Design review: a nanobody against a bacterial DUF5615 domain-containing protein

The target is a DUF5615 domain-containing protein from Bacteria, and the binder is a nanobody. All structures and binding outcomes here are calculated; none has been tested at the bench. Both chains are numbered sequentially as shown, so nanobody positions do not follow a conventional antibody scheme.

Target sequence: MKFLVDENVRKEVIEFLESSGYEVLLVPPGAEDEEIAQIAKETKSIILTHDQHFANILAYPPQEFSGIIRIKIHPPKAEDITAALHNLLNKLSYEEINKRLIVLEKDGFRIR

Starting nanobody: EVQLVESGGGLVQAGGSLRLSCVASGITLINRQMAWYRQPPGNERDWVATIKNEDIAYADSVKGRFTVSRDNAKNTLYLQMNSLEPEDTATYYCWDGRDDIWGQGTLVTVSS

Computed backbone of the complex, before any changes:
């Protein structure tokens, strides 16, 4: 399972994913949303982002992606995001994440 | 200390080819995310390609013409540029995603 992580995701969250055995790709600095989408499709990576633009299913239909996890946790404390991610990844397989939009919240997640 | 040194730039006529090299020291390229960027004269730096192990993605403007590869024994990243166009004129940089290190760049000039 691979994650494409934008520059707004905290380093501690990236370290959690790596220490859990997942591959992490960083969004190249200065990349446009369309370039991020293209990298995710070509590398078959799950997009992990705070950006609500990727939750727009008309612009980014989830069926075209290997998964989109939009972080909706306020304030965006690394320990809260890590705990929510840990819970999500324990409950969902790759097959259940693939082609889905998932909204990550402090106390759980919603599959859209 | 991580250092990246690009070479192989020069003057080439449209339709021509060049191969750029980026020699890394202080790291190994295995399991390391690397990228190529370019900065056209007077413009912002643009993403060209990214590579981590077997995961490769290209910007649309270069797809099919440019190929990124690496030689782990020589600790060198390559950018093979074919069917060059005047719009490819830029200083080309390699980037190390882990430590956010940039090379000094190598100038490619494509004449019409």
């Amino acid at each position: 399972m691979k994650f494409l992580v934008d520059e707004n995701v905290r380093k501690e969250v990236i370290e959690f994913l790596e220490s859990s055995g997942y591959e992490v790709l960083l969004v190249p600095p200065g990349a446009e949303d369309e370039e991020i989408a293209q990298i995710a499709k070509e590398t078959k990576s799950i997009i992990l982002t705070h950006d609500q633009h990727f939750a727009n299913i008309l612009a980014y239909p989830p069926q075209e992606f290997s998964g989109i996890i939009r972080i909706k946790i306020h304030p965006p404390k690394a320990e809260d995001i890590t705990a929510a991610l840990h819970n999500l990844l324990n409950k969902l397989s790759y097959e259940e994440i693939n082609k889905r939009l998932i909204v990550l919240e402090k106390d759980g997640f919603r599959i859209r | 200390e991580v250092q990246l040194v690009e070479s192989g730039g020069g003057l080439v006529q449209a339709g021509g080819s060049l191969r750029l090299s980026c020699v890394a020291s202080g790291i190994t390229l295995i399991n390391r995310q690397m990228a190529w960027y370019r900065q056209p004269p007077g413009n912002e730096r643009d993403w060209v390609a990214t590579i981590k192990n077997e995961d490769i993605a290209y910007a649309d403007s270069v797809k099919g013409r440019f190929t990124v590869s690496r030689d782990n024994a020589k600790n060198t990243l390559y950018l093979q540029m074919n069917s060059l166009e005047p719009e490819d004129t830029a200083t080309y940089y390699c980037w190390d995603g882990r430590d956010d290190i940039w090379g000094q760049g190598t100038l490619v000039t494509v004449s019409s």

The starting design sits across a strand (target Glu23 to Leu26), the proline-bearing loop after it (Val27 to Glu32) and a helix (Glu35 to Thr43), with Lys2 at one edge. From CDR1, Gln33 lies against target Leu25 and Leu26 and hydrogen-bonds to the backbone of Leu26. Framework Tyr37 and Trp47 cover Pro28, and Trp47 also reaches Glu35 and Ile39. In CDR2, Lys52 bonds to the backbone of Val24, Asp55 forms a salt bridge with Lys2, and Ala57 rests on Ile39 and Glu42. Trp95 in CDR3 stacks on Pro29, while framework Lys63 pairs with Glu42.

1. The first variant carries two mutations, A57D in CDR2 and G97S in CDR3. Ala57 sits on target Ile39 and Glu42, and Gly97 makes only slight contact with Leu26. Predicted affinity decreases sharply, and the starting design remains the running best. The model no longer places either new residue reliably. Asp57 would bring a negative charge towards Glu42, a likely source of repulsion, but the pair cannot be separated here.

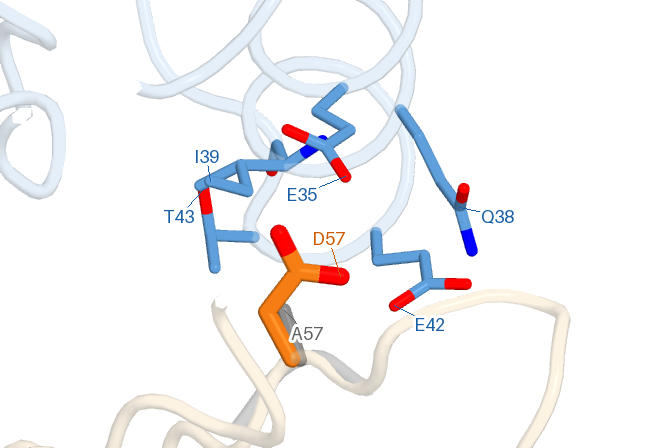
A57D, laid onto the earlier design's pose, with target Glu35, Gln38, Ile39, Glu42 and Thr43; the old side chain is gray, the new one orange and the target residues blue. Only one of the repeated predictions is pictured each time, with dashes for its possible hydrogen bonds; the text counts only contacts that most of the models share.

2. Next come I56V in CDR2 and W95Y in CDR3. Ile56 lightly touches target Glu42 and Thr43, while Trp95 stacks on Pro29. With both changed, predicted affinity decreases, so neither mutation is kept. The complex loses its well-defined placement. Tyr offers a smaller aromatic surface to the proline than Trp, which may contribute, though the loss cannot be assigned to one position.

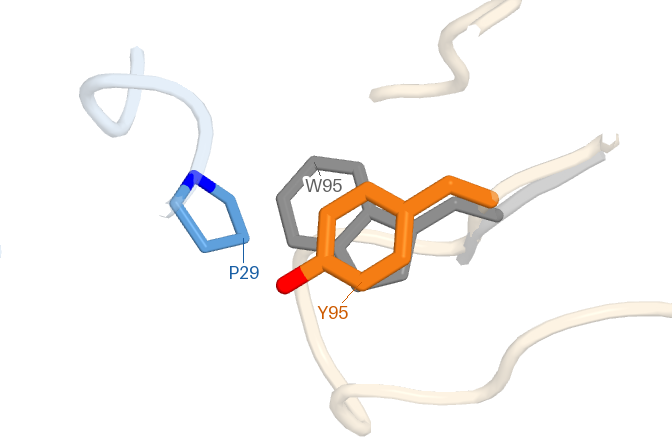
W95Y beside target Pro29.

3. D100N is a single mutation in CDR3, at a residue with no lasting contact to the target. Predicted affinity increases, and D100N is carried forward in the new running best. Asn100 now makes a slight contact with target Pro29. A neutral side chain probably sits more easily than a charged one beside a nonpolar proline, although so small a contact explains only part of the gain.

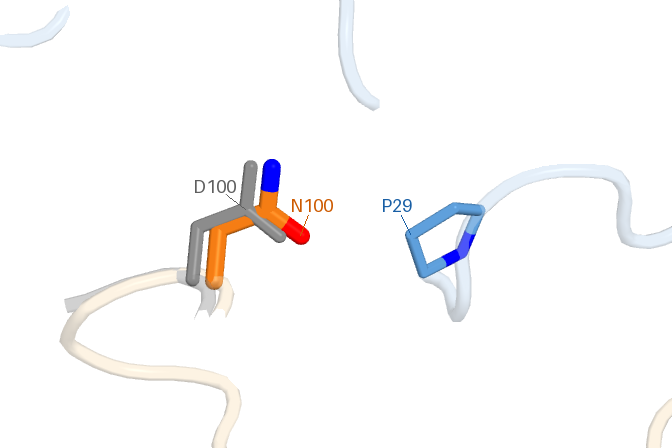
D100N beside target Pro29.

4. The following variant shortens an acidic side chain in CDR2, E54D. Glu54 has no steady contact with the target. Predicted affinity is essentially unchanged, and the running best keeps Glu54. Asp54 makes no steady contact either, which fits a conservative swap that retains the charge away from the interface.

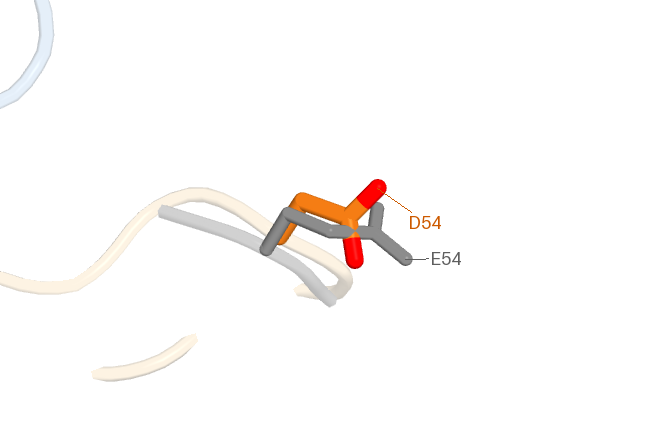
E54D, where no target residue is close enough to be drawn.

5. At position 57, A57L enlarges the small side chain that rests on target Ile39 and Glu42. Predicted affinity decreases, and Ala57 stays. Leu57 does pack, on Ile39 and Thr43, but its neighbors pay: Trp47 loses Glu35, Asp55 no longer packs on Lys2, and the backbone hydrogen bond from Tyr58 to Glu42 disappears. The extra bulk probably disturbs the surrounding fit more than its own contact repays.

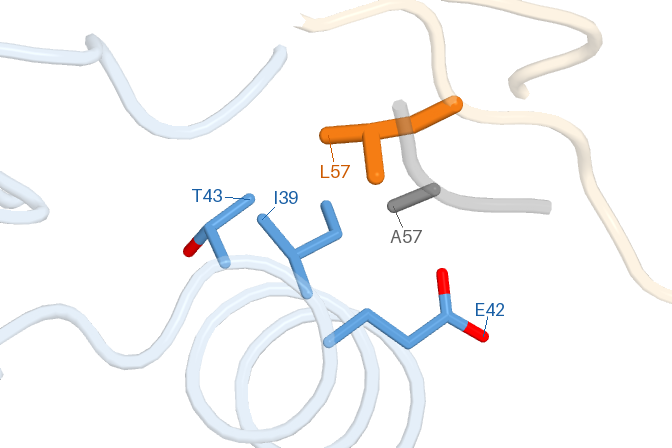
A57L with target Ile39, Glu42 and Thr43.

6. Two mutations, Q33F in CDR1 and Y58F in CDR2, are made together. Gln33 packs on target Leu25 and Leu26 and bonds to the backbone of Leu26; Tyr58 uses its own backbone to hydrogen-bond with Glu42. Predicted affinity falls a long way, and both original residues are retained. No dependable placement survives. Phe33 cannot replace the side-chain hydrogen bond of Gln33, a plausible part of the loss, but Y58F is not tested apart from it.

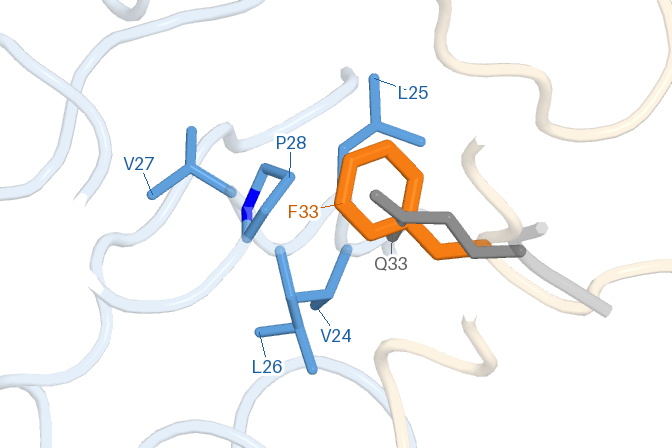
Q33F with target Val24, Leu25, Leu26, Val27 and Pro28.

7. G97N acts alone in CDR3, where Gly97 only grazes target Leu26. The result is a large decrease in predicted affinity, and Gly97 remains in the running best. The new residue has no trustworthy position in the model. A polar amide facing a leucine is a probable mismatch, and Asn is also considerably larger than Gly.

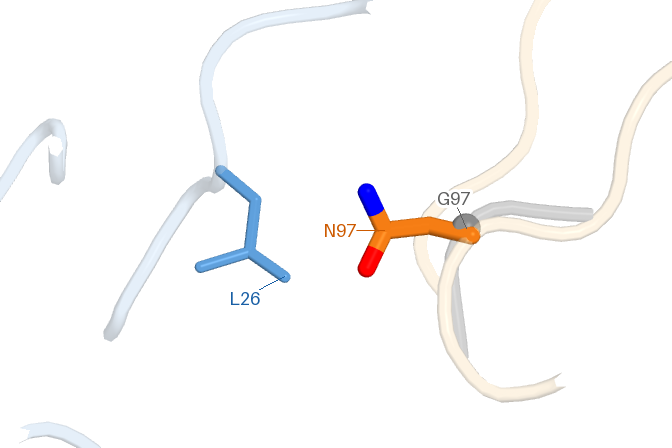
G97N beside target Leu26.

8. This variant combines Q33I, D55Y and A57Y. Gln33 holds target Leu25 and Leu26, Asp55 packs on Lys2 and Thr43 with a salt bridge to Lys2 but lies close to the like-charged Glu23, and Ala57 covers Ile39 and Glu42. Predicted affinity decreases greatly, and none of the three is kept. The binding arrangement becomes uncertain throughout. Three contact residues change at once, including the hydrogen-bonding Gln33 and the charged Asp55, so the damage cannot be apportioned.

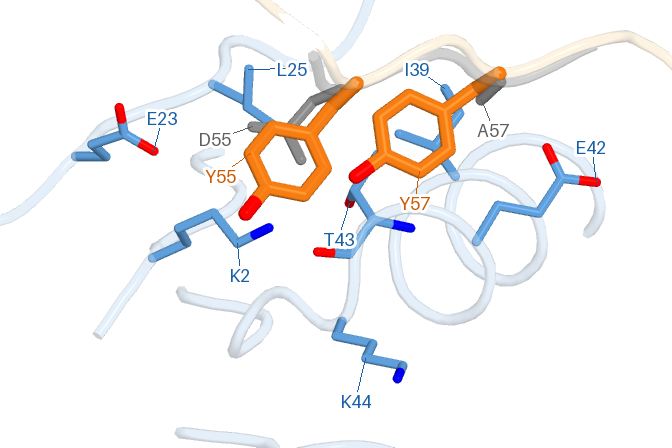
A57Y and D55Y, laid onto the earlier design's pose, with target Lys2, Glu23, Leu25, Ile39, Glu42, Thr43 and Lys44.

9. I56T replaces a nonpolar CDR2 side chain that lightly touches target Glu42 and Thr43. Predicted affinity decreases, and Ile56 stays. Thr56 keeps the same light contacts, so they do not explain the loss.

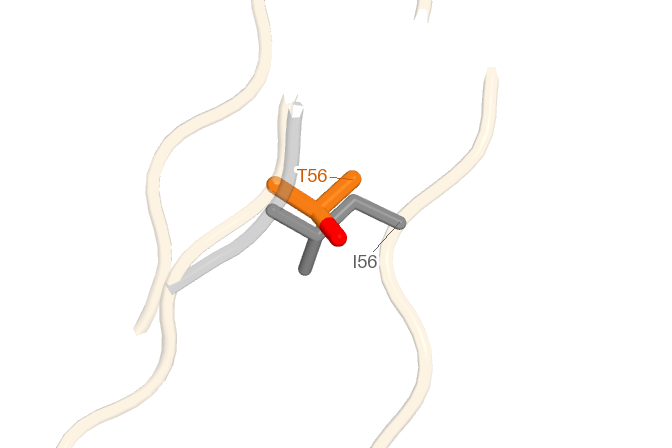
I56T, where no target residue is close enough to be drawn.

10. Q33Y tests CDR1 position 33 by itself, replacing the Gln that packs on target Leu25 and Leu26 and bonds to the backbone of Leu26. Predicted affinity decreases by a large margin, and Gln33 is retained. The modelled complex loses its definition. Tyr also has a polar group, so polarity alone is not enough; its larger aromatic side chain probably does not fit where Gln does.

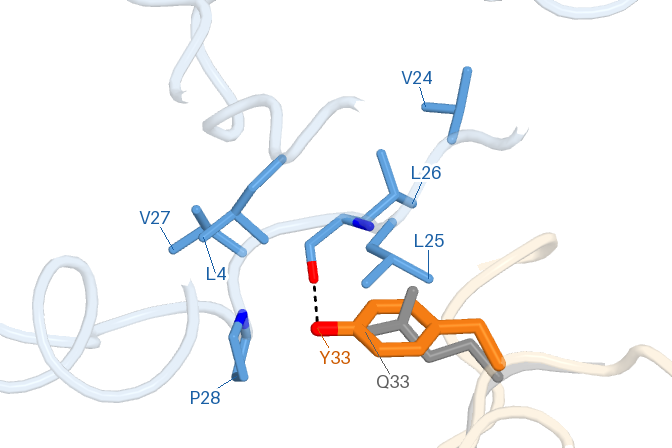
Q33Y with target Leu4, Val24, Leu25, Leu26, Val27 and Pro28.

11. Three CDR2 mutations arrive together: D55Y, I56N and Y58S. Asp55 pairs with target Lys2, Ile56 brushes Glu42 and Thr43, and Tyr58 hydrogen-bonds to Glu42 through its backbone. Predicted affinity drops steeply, and the running best is untouched. None of the new residues is placed with confidence. Losing the Asp55 charge opposite Lys2 may matter, but the three effects remain entangled.

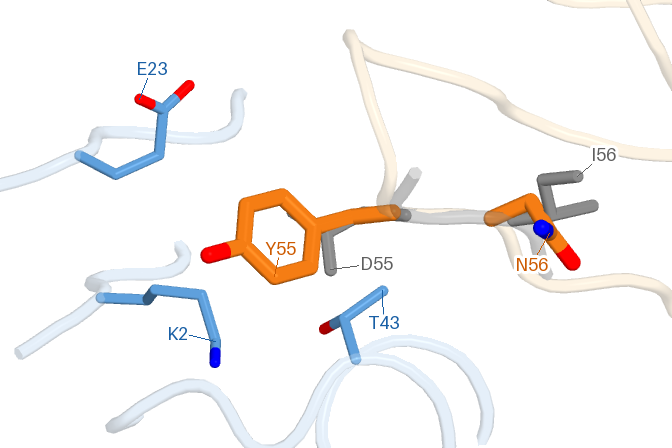
D55Y and I56N with target Lys2, Glu23 and Thr43.

12. I56Y puts a large aromatic residue where Ile56 lightly meets target Glu42 and Thr43. Predicted affinity decreases, and Ile56 is kept again. Tyr56 makes the same slight contacts, while Trp47 loses its packing on Pro28. The larger side chain may disturb the neighboring fit.

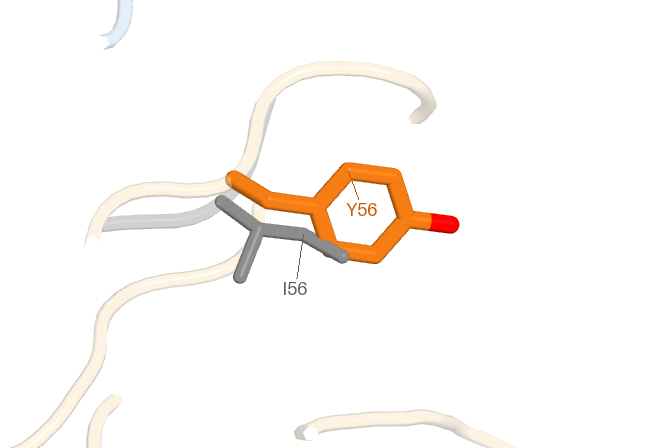
I56Y, where no target residue is close enough to be drawn.

13. Here T28I and N31G in CDR1 join G97A in CDR3. Thr28 and Asn31 have no steady target contact, and Gly97 only skims Leu26. Predicted affinity increases strongly, and all three mutations enter the running best. Ala97 now packs on Leu26, while Ile28 and Gly31 still touch nothing steadily. The whole pose also shifts: Tyr37 gains packing and a hydrogen bond with Glu35 but gives up its bond to the Pro29 backbone, Trp47 trades Pro28 for Gln38, and Asp55 stops packing on Lys2. A small nonpolar residue suits Leu26, a likely contribution, but the gain belongs to the set.

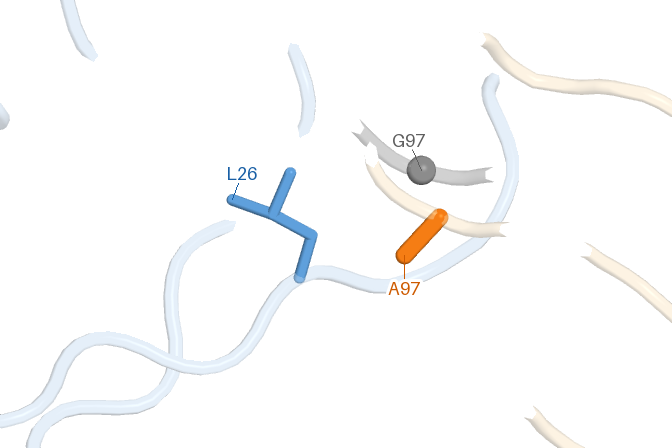
G97A beside target Leu26.

14. On this new background, Q33R, D55N and Y58M are combined. Gln33 packs on target Leu25 and bonds to the Leu26 backbone, Asp55 keeps its salt bridge with Lys2 near Glu23, and Tyr58 makes slight contact with Glu42. Predicted affinity decreases severely, and all three are dropped. The model cannot settle on a pose. D55N removes the charge that pairs with Lys2, a possible factor, yet no single mutation can be blamed.

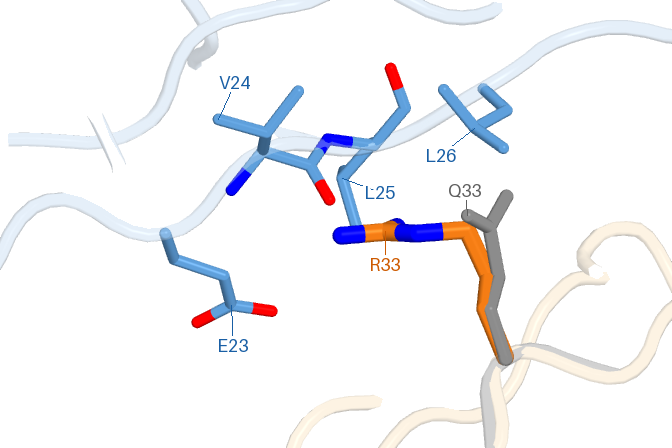
Q33R, laid onto the earlier design's pose, with target Glu23, Val24, Leu25 and Leu26.

15. E54D returns, now alongside D55I. Glu54 has no steady target contact; Asp55 has its salt bridge with Lys2 and an unfavorable like charge near Glu23. Predicted affinity increases, and both mutations are carried forward. Ile55 packs on Lys2, Glu23, Leu25 and Thr43, and Lys52 now forms a salt bridge with Glu23, while Asp54 remains free of steady contact. Removing the negative charge near Glu23 and adding nonpolar surface probably outweighs the lost Lys2 pairing, though D55I is not tested alone.

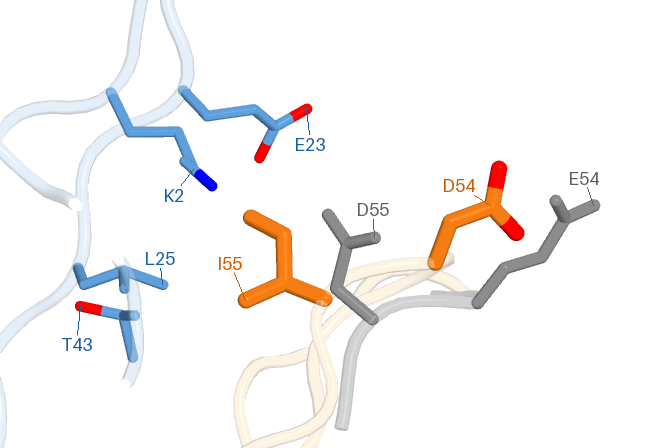
D55I and E54D with target Lys2, Glu23, Leu25 and Thr43.

16. I55L exchanges one aliphatic side chain for another at the CDR2 position that packs on target Lys2, Glu23, Leu25 and Thr43. Predicted affinity stays about the same, so Ile55 is retained. Leu55 packs only on Lys2, while Lys52 adds packing on Glu23. The two residues are similar in size and polarity, which probably explains the small effect.

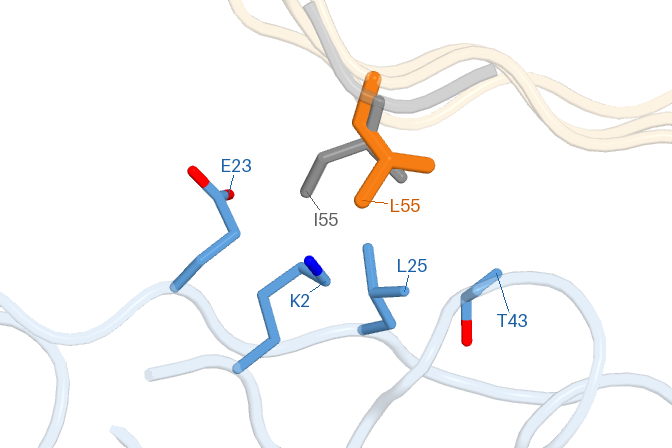
I55L with target Lys2, Glu23, Leu25 and Thr43.

The overall best is therefore the design from variant 15, which carries T28I, N31G, E54D, D55I, G97A and D100N. Its predicted affinity is far higher than that of the starting design, and its modelled interface is well defined.

Final nanobody: EVQLVESGGGLVQAGGSLRLSCVASGIILIGRQMAWYRQPPGNERDWVATIKNDIIAYADSVKGRFTVSRDNAKNTLYLQMNSLEPEDTATYYCWDARDNIWGQGTLVTVSS

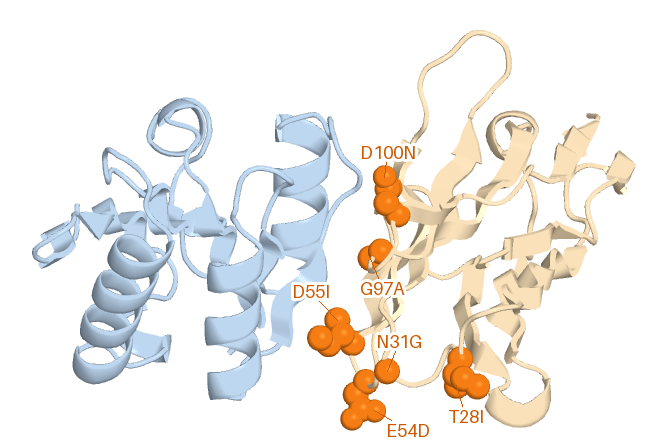
The whole final complex, with the target pale blue, the binder pale orange and the side chains that differ from the start as orange spheres.

What this target wants from a binder

The predictions favor a nanobody that joins the target's Leu25 and Leu26 strand, its Pro28 and Pro29 loop and the helix through Glu42. Position 33 is best left as Gln, which packs on the leucines and bonds to the Leu26 backbone: Tyr alone is costly, and Phe, Ile and Arg appear only in combinations that fail badly. Position 97 calls for something small and nonpolar against Leu26. Asn alone is harmful and Ser falls in a losing pair, while Ala belongs to a strongly favorable set.

Position 55 appears to suit an aliphatic side chain, with Ile and Leu nearly equal, while Tyr and Asn occur only in losing combinations. Lys52 complements it by pairing with Glu23. Position 57 favors small Ala: Leu fits less well, and Asp and Tyr fare poorly in company. Ile is the safest choice at 56, although its light contacts do not show why. Neutral Asn at 100 is preferred to Asp beside Pro29.

Trp95 and the framework residues Tyr37, Trp47 and Trp102 supply aromatic surface for the loop and helix, and Lys63 answers Glu42. W95Y is tried only with I56V, so the need for Trp there remains tentative, as does any preference for Tyr58. Extra negative charge is best avoided near Glu23, Glu32 and Glu42; binder Glu44 and Asp60 already lie close to the last two, and neither has been varied.